# Side-chain replacements in a minibinder against ImpM

The site on ImpM, a protein of the bacterial type VI secretion system, poses a mixed chemical problem. Leucines and valines lie among acidic side chains and loops with exposed backbone, so a binder has to cover nonpolar surface while accommodating polar groups that would otherwise be hydrated.

Target sequence: MSGQSVNLIGMCGKIASRGDFVAQNLSTAFIDSWQEWLQAVLAVSREQLGTAWLDTYLTSPVWHFALSAGVCGEEAMCGTLMPSVDQVGRHFPFTLARRLQGTPVSARLNDSWAQALQEQILQTLEDDFVFEPWLAALLTADISWPVSEALTTPAMPPAQGRSAWVLTANNPLQAEQLLHHSYRQQFGRYCIWWTDGSPLVEPCTLITQGLPQVSQFGAMLDGQWQRGHWQQAQILSNGTDSK

Starting minibinder, 75 residues: SYIKIAKKVIKKLLEVVFKQLEKLAKDPKKKKEAEDQLKFVKDALERLEKVKILEPPFRKEVVDIIYAMIDLAAQ

Backbone model:
Amino acid sequence: MSGQSVNLIGMCGKIASRGDFVAQNLSTAFIDSWQEWLQAVLAVSREQLGTAWLDTYLTSPVWHFALSAGVCGEEAMCGTLMPSVDQVGRHFPFTLARRLQGTPVSARLNDSWAQALQEQILQTLEDDFVFEPWLAALLTADISWPVSEALTTPAMPPAQGRSAWVLTANNPLQAEQLLHHSYRQQFGRYCIWWTDGSPLVEPCTLITQGLPQVSQFGAMLDGQWQRGHWQQAQILSNGTDSK
Amino acid sequence: SYIKIAKKVIKKLLEVVFKQLEKLAKDPKKKKEAEDQLKFVKDALERLEKVKILEPPFRKEVVDIIYAMIDLAAQ
């Protein structure tokens, strides 16, 4: 029997005002998958960064994310991830997340919801923060969530050597729909991550096949993208493709 | 703007460390070291309010205080 709170903003992780792990309005499937992934990537990043890890973690970015359905549980999800600590100083991120009623591309391209979540998640760091009033205000906040229509074509896994598609639609295709189709073909169940940056990480957008691999997360903390097989590109202002 | 976020995270962590050190100072075996570390935390919080950038030496001081509290708590 499903007990998920699919239309509410949910949360999980640690905040400084609480001594216990916070979990509200997220499915068990999401929490289990998300927390297992976070524990693994944090452990590997500690090995990669060594004595620099704590300093790097404490100054790491707020990350926004949008996950395809099936990456962490059945539903597509979007949210915000912040470095955090509990009441006794144990380090673990805090996450706000909600079911995504669109595509990860639509969430990235229409990202006012992410800025609103960032404002909300940062309140947990304020001296006068009180959890229950904050939660009540959060659940009634006027946030413009992404919504988009999916293409009606069946999704298929990427096929080797296939290069031609016919896309039909009842309405003019939007760029986000075309890009979503392209990413589905290239990556399958993909995720998009983005940040306004940190002292070590320049503002950027990441696109991954599923969640980042355990070896890749360390670069999301310190901006050393050579770690974990990240392919880097700089988008030029005139948009001209180079040979 | 991200410097402002990082300062808030560090400030909140130092405030948590402060509370933990106050608890540790109630143990006579740990009192002296806990009180010494409390002085370092107060100095760090005052400096954090004034800095415009988070330079590596300052971040190292913060990390050292955190590890000192962890080591003391484990005794």
């Amino acid at each position: 029997m499903s007990g998920q709170s699919v239309n509410l903003i949910g949360m999980c992780g640690k905040i400084a005002s609480r001594g216990d792990f916070v979990a509200q309005n997220l499915s068990t499937a999401f929490i289990d998958s998300w927390q297992e992934w976070l524990q693994a990537v944090l452990a590997v990043s500690r090995e990669q960064l060594g004595t620099a890890w704590l300093d790097t973690y404490l100054t790491s970015p707020v990350w926004h994310f949008a996950l395809s359905a099936g990456v962490c549980g059945e539903e597509a999800m979007c949210g915000t991830l912040m470095p955090s600590v509990d009441q006794v100083g144990r380090h673990f991120p805090f996450t706000l997340a909600r079911r995504l009623q669109g595509t990860p591309v639509s969430a990235r391209l229409n990202d006012s919801w992410a800025q609103a979540l960032q404002e909300q998640i940062l309140q947990t760091l304020e001296d006068d923060f009180v959890f229950e009033p904050w939660l009540a205000a959060l659940l009634t906040a006027d946030i413009s969530w992404p919504v988009s229509e999916a293409l009606t074509t069946p999704a298929m896994p990427p096929a080797q050597g296939r290069s031609a598609w016919v896309l039909t639609a009842n309405n003019p295709l939007q760029a986000e729909q075309l890009l979503h189709h392209s990413y589905r073909q290239q990556f399958g169940r993909y995720c998009i991550w983005w940040t306004d940056g940190s002292p070590l990480v320049e503002p950027c957008t990441l696109i991954t096949q599923g969640l980042p691999q355990v070896s890749q997360f360390g670069a999301m903390l310190d901006g050393q993208w050579q770690r974990g097989h990240w392919q880097q590109a700089q988008i030029l202002s005139n948009g001209t493709d180079s040979k | 703007s991200y410097i402002k976020i990082a300062k808030k995270v560090i400030k909140k962590l130092l405030e948590v460390v402060f509370k933990q050190l106050e608890k540790l100072a109630k143990d006579p075996k740990k009192k002296k070291e806990a009180e010494d570390q409390l002085k370092f935390v107060k100095d760090a919080l005052e400096r954090l309010e004034k800095v415009k950038i988070l330079e590596p030496p300052f971040r190292k001081e913060v990390v050292d205080i955190i590890y000192a509290m962890i080591d003391l708590a484990a005794q």

All structures here are modelled, and the effects on binding are estimates that no experiment has tested. Each design is made from the incumbent, the best design so far, and compared with it. Residues belong to the binder unless marked as the target's.

## Helices 1 and 3 and the N-terminal loop

The first design combines p.Leu13Lys with p.Arg59Pro, and predicted affinity decreases. In the starting design, Leu13 of helix 1 rests against target Leu58, Val85 and His91, while Arg59 of helix 3 forms a salt bridge with target Asp55. The variant cannot be placed reliably. A buried charge, a lost ion pair or proline's disruption of a helix could each be responsible.

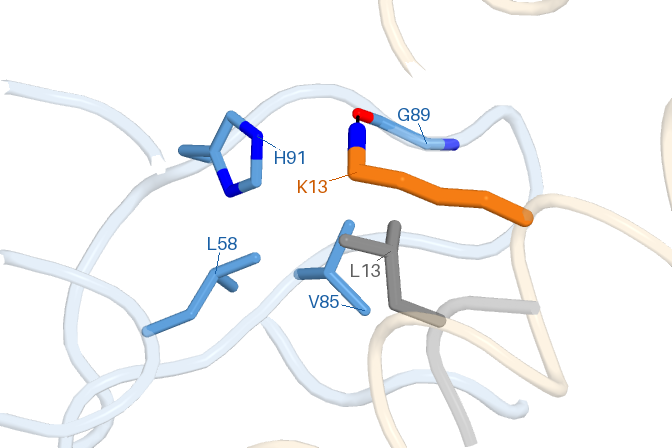
The p.Leu13Lys replacement, with the old side chain gray, the new one orange, and target Leu58, Val85 and His91 blue. These views use one predicted model apiece and draw its polar contacts as dashes; the text goes by what most predictions agree on, which may be fewer bonds.

With p.Tyr2Arg, predicted binding is far stronger, and this design becomes the incumbent. In the N-terminal loop, Tyr2 lies along target Gly197, Ser198 and Pro199. Arginine keeps the first two contacts, hydrogen-bonds to the backbone of target Ser198 and Val201, and forms a salt bridge with target Glu202. Its guanidinium group probably suits this loop by supplying both hydrogen-bond donors and positive charge.

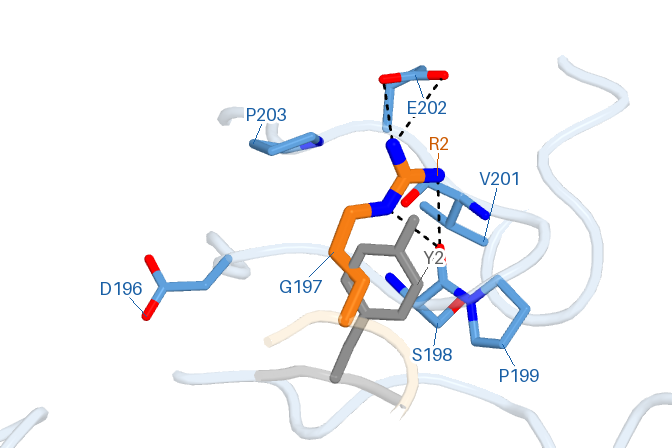
Close-up of p.Tyr2Arg with target Ser198, Val201 and Glu202.

The p.Lys11Thr design underperforms in silico. Lys11 of helix 1 pairs with target Asp127, whereas the short, neutral threonine finds no lasting partner, which suggests that the salt bridge contributes.

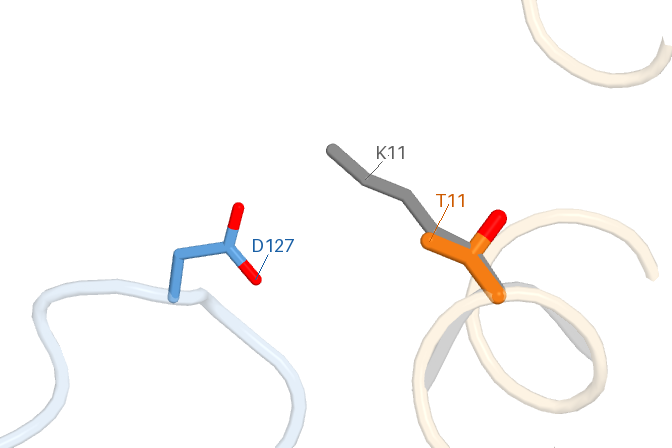
The p.Lys11Thr replacement beside target Asp127.

In helix 3, p.Met69Trp leaves predicted affinity essentially unchanged, and methionine stays. Met69 only grazes target Val88, and the larger indole merely brushes target Val88 and Gly89, apparently burying little extra surface.

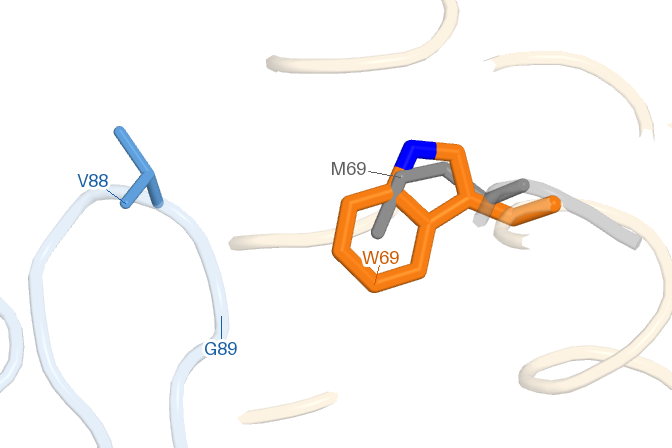
Close-up of p.Met69Trp with target Val88 and Gly89.

The modelled interaction gets much weaker with p.Ala6Glu. Ala6 of helix 1 fits against target Thr59 and Pro199, and the glutamate variant has no dependable bound arrangement. A space suited to a methyl group may be too tight for a longer, charged side chain.

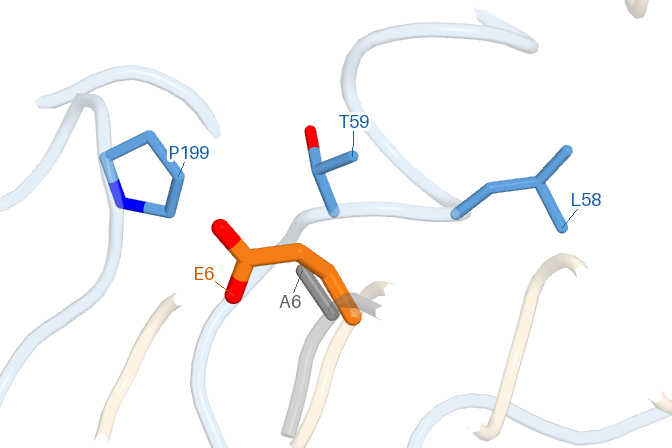
The p.Ala6Glu replacement near target Leu58, Thr59 and Pro199.

Back in the loop, p.Arg2His decreases predicted affinity. Histidine contacts target Gly197, Ser198 and Pro199, as tyrosine does, but lacks arginine's backbone hydrogen bonds and its bridge to target Glu202. Covering this loop seems to be worth less than engaging its polar groups.

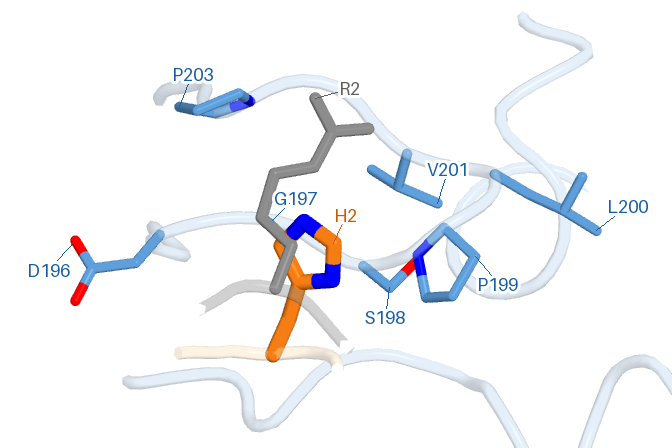
Close-up of p.Arg2His with target Gly197, Ser198 and Pro199.

Pairing p.Arg2Thr with p.Ile66Met gives weaker predicted binding. Threonine still touches target Gly197 and Ser198 but makes none of arginine's polar links. In helix 3, residue 66 exchanges contact with target Leu54 for target Gly89. The loss fits the other results at position 2, although methionine may share responsibility.

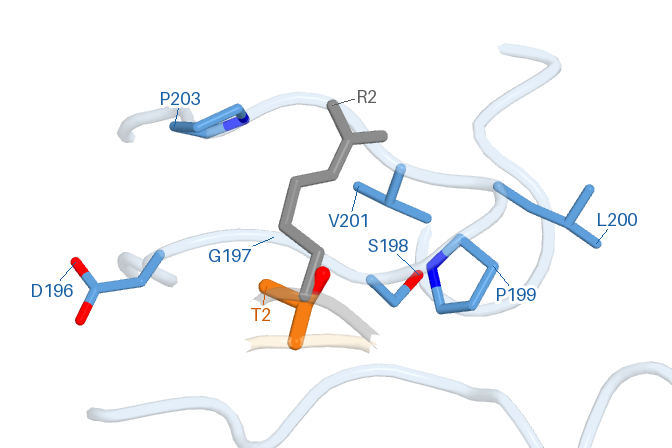
The p.Arg2Thr replacement beside target Gly197 and Ser198.

A design carrying p.Ala6Gln and p.Phe40Leu underperforms by a wide margin in silico. Gln6 retains alanine's contacts and adds a hydrogen bond to the backbone of target Ser60. However, Arg2 loses its packing against target Gly197 and Ser198 and its hydrogen bond to target Val201, so bulk at position 6 may displace the loop. Neither side chain at position 40, in helix 2, engages the target consistently, though an effect on the binder's fold is possible.

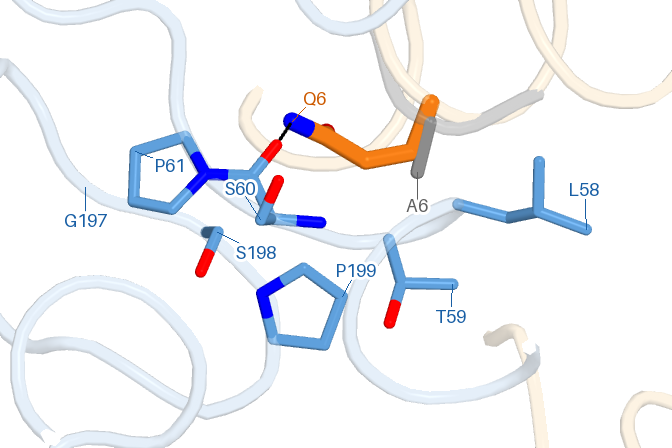
Close-up of p.Ala6Gln with target Thr59, Ser60 and Pro199.

When p.Gln20Tyr accompanies p.Val63Ile, predicted affinity decreases sharply. In the incumbent, Gln20 of helix 1 hydrogen-bonds to the backbone of target Gln87 and leans on target Val88, while Val63 of helix 3 meets target Asp55. The variant's placement is uncertain, so contacts cannot distinguish a lost hydrogen bond from crowding by either larger residue.

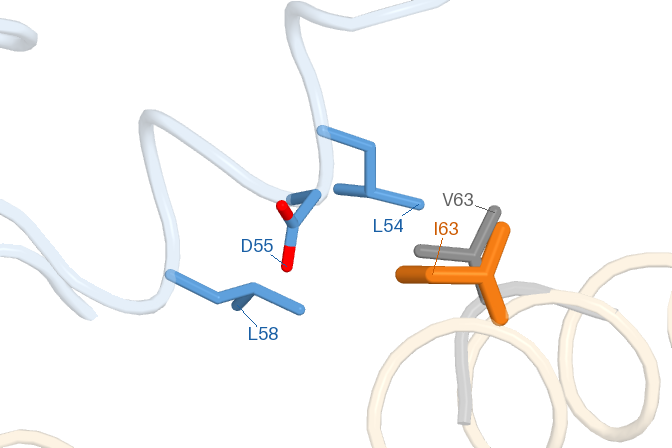
The p.Val63Ile replacement near target Leu54, Asp55 and Leu58.

The p.Arg59Glu replacement makes the modelled interaction far weaker. No trustworthy complex emerges, but the likely cause is that a salt bridge with target Asp55 gives way to repulsion between carboxylates. The earlier proline design also removes this bridge.

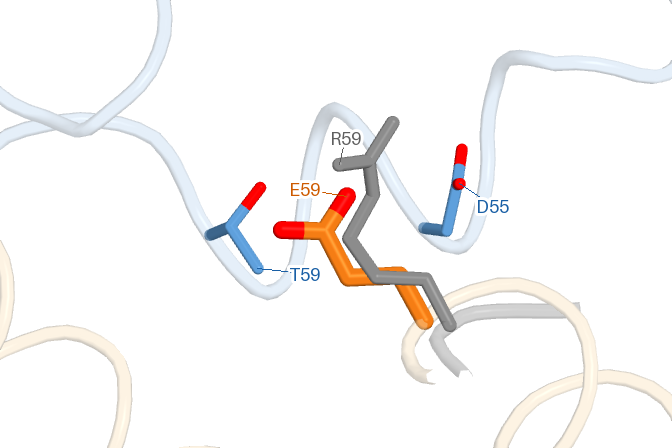
Close-up of p.Arg59Glu with target Asp55 and Thr59.

Predicted binding is much weaker for p.Ala6Leu together with p.Lys12Trp. Lys12 of helix 1 lays its chain against target Ala16 and Leu125 and pairs with target Asp127, an ionic link that tryptophan cannot make. Leucine, like the other replacements of Ala6, adds bulk beside target Thr59 and Pro199. The binding mode is unresolved, and either change could account for the loss.

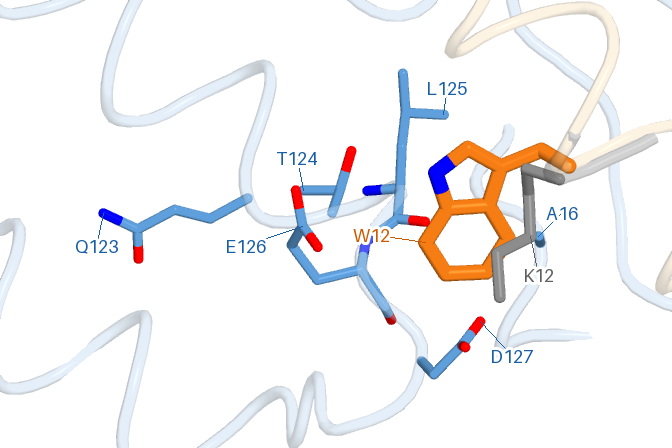
The p.Lys12Trp replacement, with the variant laid onto the earlier design's pose, near target Ala16, Leu125 and Asp127.

## Along helix 1 and across to helix 3

At the start of helix 1, p.Ile3His greatly increases predicted affinity and joins Arg2 in the incumbent. Ile3 hardly reaches target Pro199, whereas histidine settles against it, although Arg2 loses contact with target Gly197. Aromatic rings often associate favorably with proline, which may explain some of the gain.

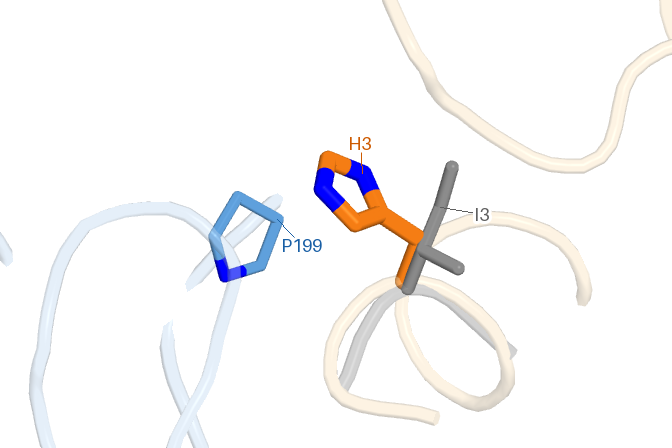
Close-up of p.Ile3His with target Pro199.

The p.Glu15Gln design performs on a par with the incumbent in silico and is not retained. Glu15 of helix 1 sits near the similarly charged target Asp127, and glutamine hydrogen-bonds to that residue instead. The contacts do not explain why this apparently favorable exchange brings no benefit.

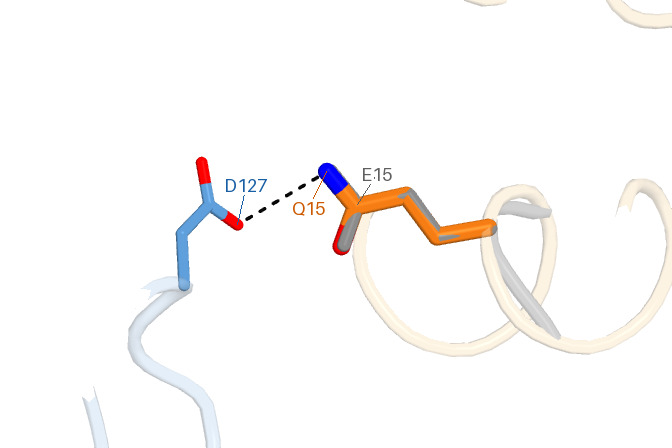
The p.Glu15Gln replacement beside target Asp127.

With p.Leu13Ala and p.Met69Trp, the modelled interaction gets stronger, and both are carried forward. Alanine largely gives up leucine's contacts with target Leu58 and Val85, but Val9 gains packing against target Leu58 and Pro83, and Trp69 now rests on target Gly89. A smaller residue 13 may let helix 1 seat more closely. Tryptophan alone is neutral in an earlier incumbent, which points to alanine or the combination, but alanine is never tested alone.

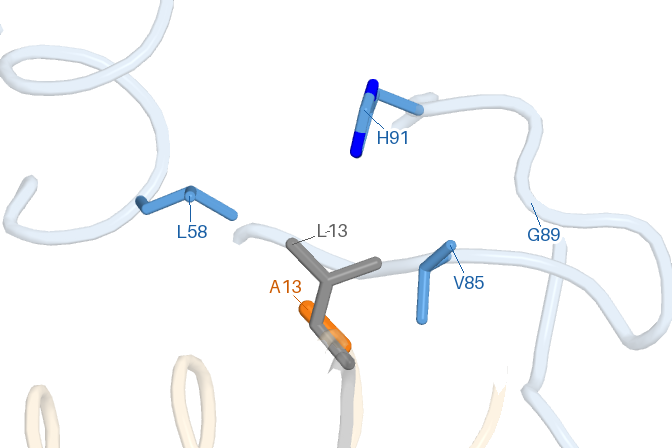
Close-up of p.Leu13Ala with target Leu58, Val85 and His91.

Combining p.Lys12Arg and p.Ile66Val leaves predicted binding about the same, so neither is kept. Arg12 preserves lysine's contacts, including the bridge to target Asp127, and adds a hydrogen bond to the backbone of target Leu125. Val66 still meets target Leu54. Both replacements seem to conserve the relevant chemistry, though opposing effects could cancel.

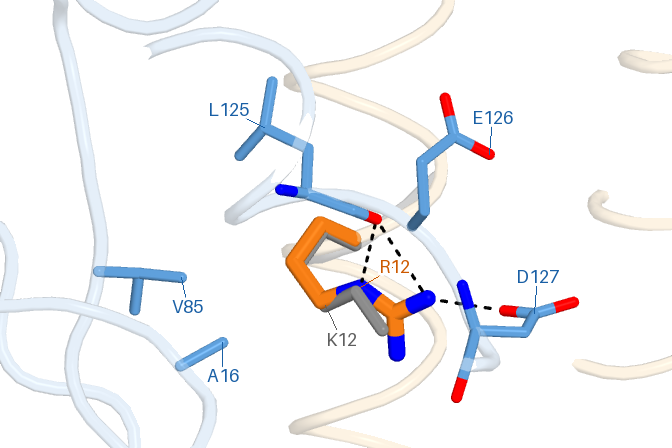
The p.Lys12Arg replacement near target Ala16, Leu125 and Asp127.

Predicted affinity holds steady with p.Val9Ile, and the incumbent stands. Both side chains contact target Leu58 and Pro83 from helix 1, so the extra carbon appears to fit without finding a new partner.

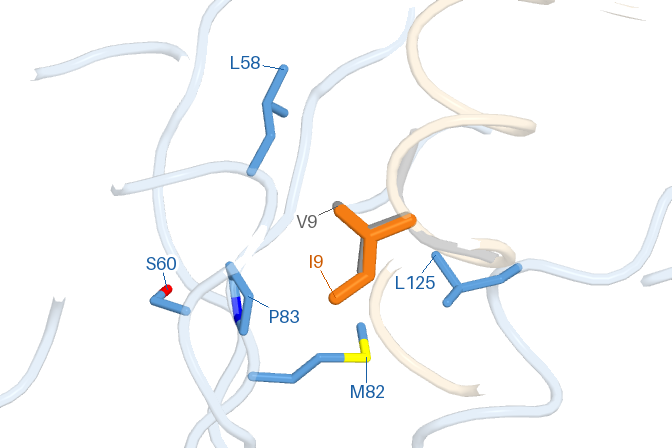
Close-up of p.Val9Ile with target Leu58 and Pro83.

A design with p.Val16Ile and p.Tyr67Val roughly matches the incumbent in silico and is set aside. In helix 1, Ile16 presses against target Ala16, Val85 and Val88, which valine only skims. In helix 3, Val67 loses most of tyrosine's contact with target Leu54. The changes may offset each other, or both may matter little.

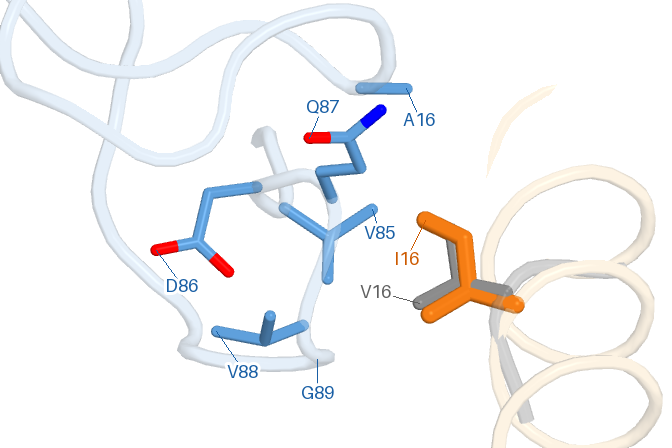
The p.Val16Ile replacement among target Ala16, Val85 and Val88.

After p.Trp69Phe, the modelled interaction is about as strong as before, and tryptophan remains. Phenylalanine gives up the contact with target Gly89 and only just reaches target Val88, suggesting that the indole's packing is dispensable.

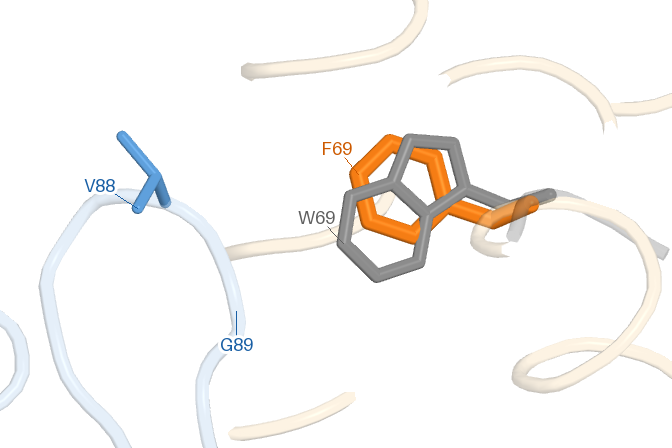
Close-up of p.Trp69Phe with target Val88 and Gly89.

## The whole interface

The best design overall carries p.Tyr2Arg, p.Ile3His, p.Leu13Ala and p.Met69Trp. It far outperforms the starting design in silico, and its interface is modelled with confidence.

Final sequence: SRHKIAKKVIKKALEVVFKQLEKLAKDPKKKKEAEDQLKFVKDALERLEKVKILEPPFRKEVVDIIYAWIDLAAQ

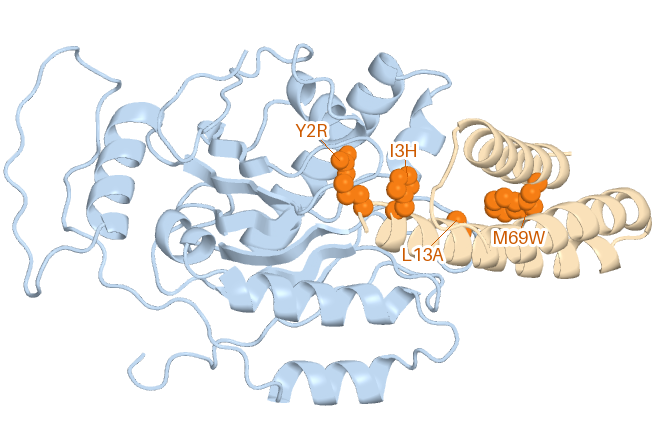
The final complex, with the target pale blue, the binder pale orange, and side chains that differ from the start as orange spheres.

At the target's Gly197–Pro203 loop, the predictions favor arginine at binder position 2 for backbone hydrogen bonds and a salt bridge, histidine at 3 against target Pro199, and a small alanine at 6. They also favor positive charges opposite the target's acids: Lys11 and lysine or arginine at 12 for target Asp127, and Arg59 for target Asp55. Lys8 pairs with target Glu126 but is not varied.

On the nonpolar surface, the models accept valine or isoleucine at 9 and favor alanine at 13 in combination with an aromatic residue at 69. Ile5 covers target Val62 and Leu122, while Val63, Ile66 and Tyr67 gather around target Leu54, and Gln20 hydrogen-bonds to the backbone of target Gln87. The predictions argue against enlarging residue 6, removing positive charge from 2, 11 or 59, and enlarging 20 and 63 together. An added hydrogen bond or extra packing does not by itself ensure stronger predicted binding.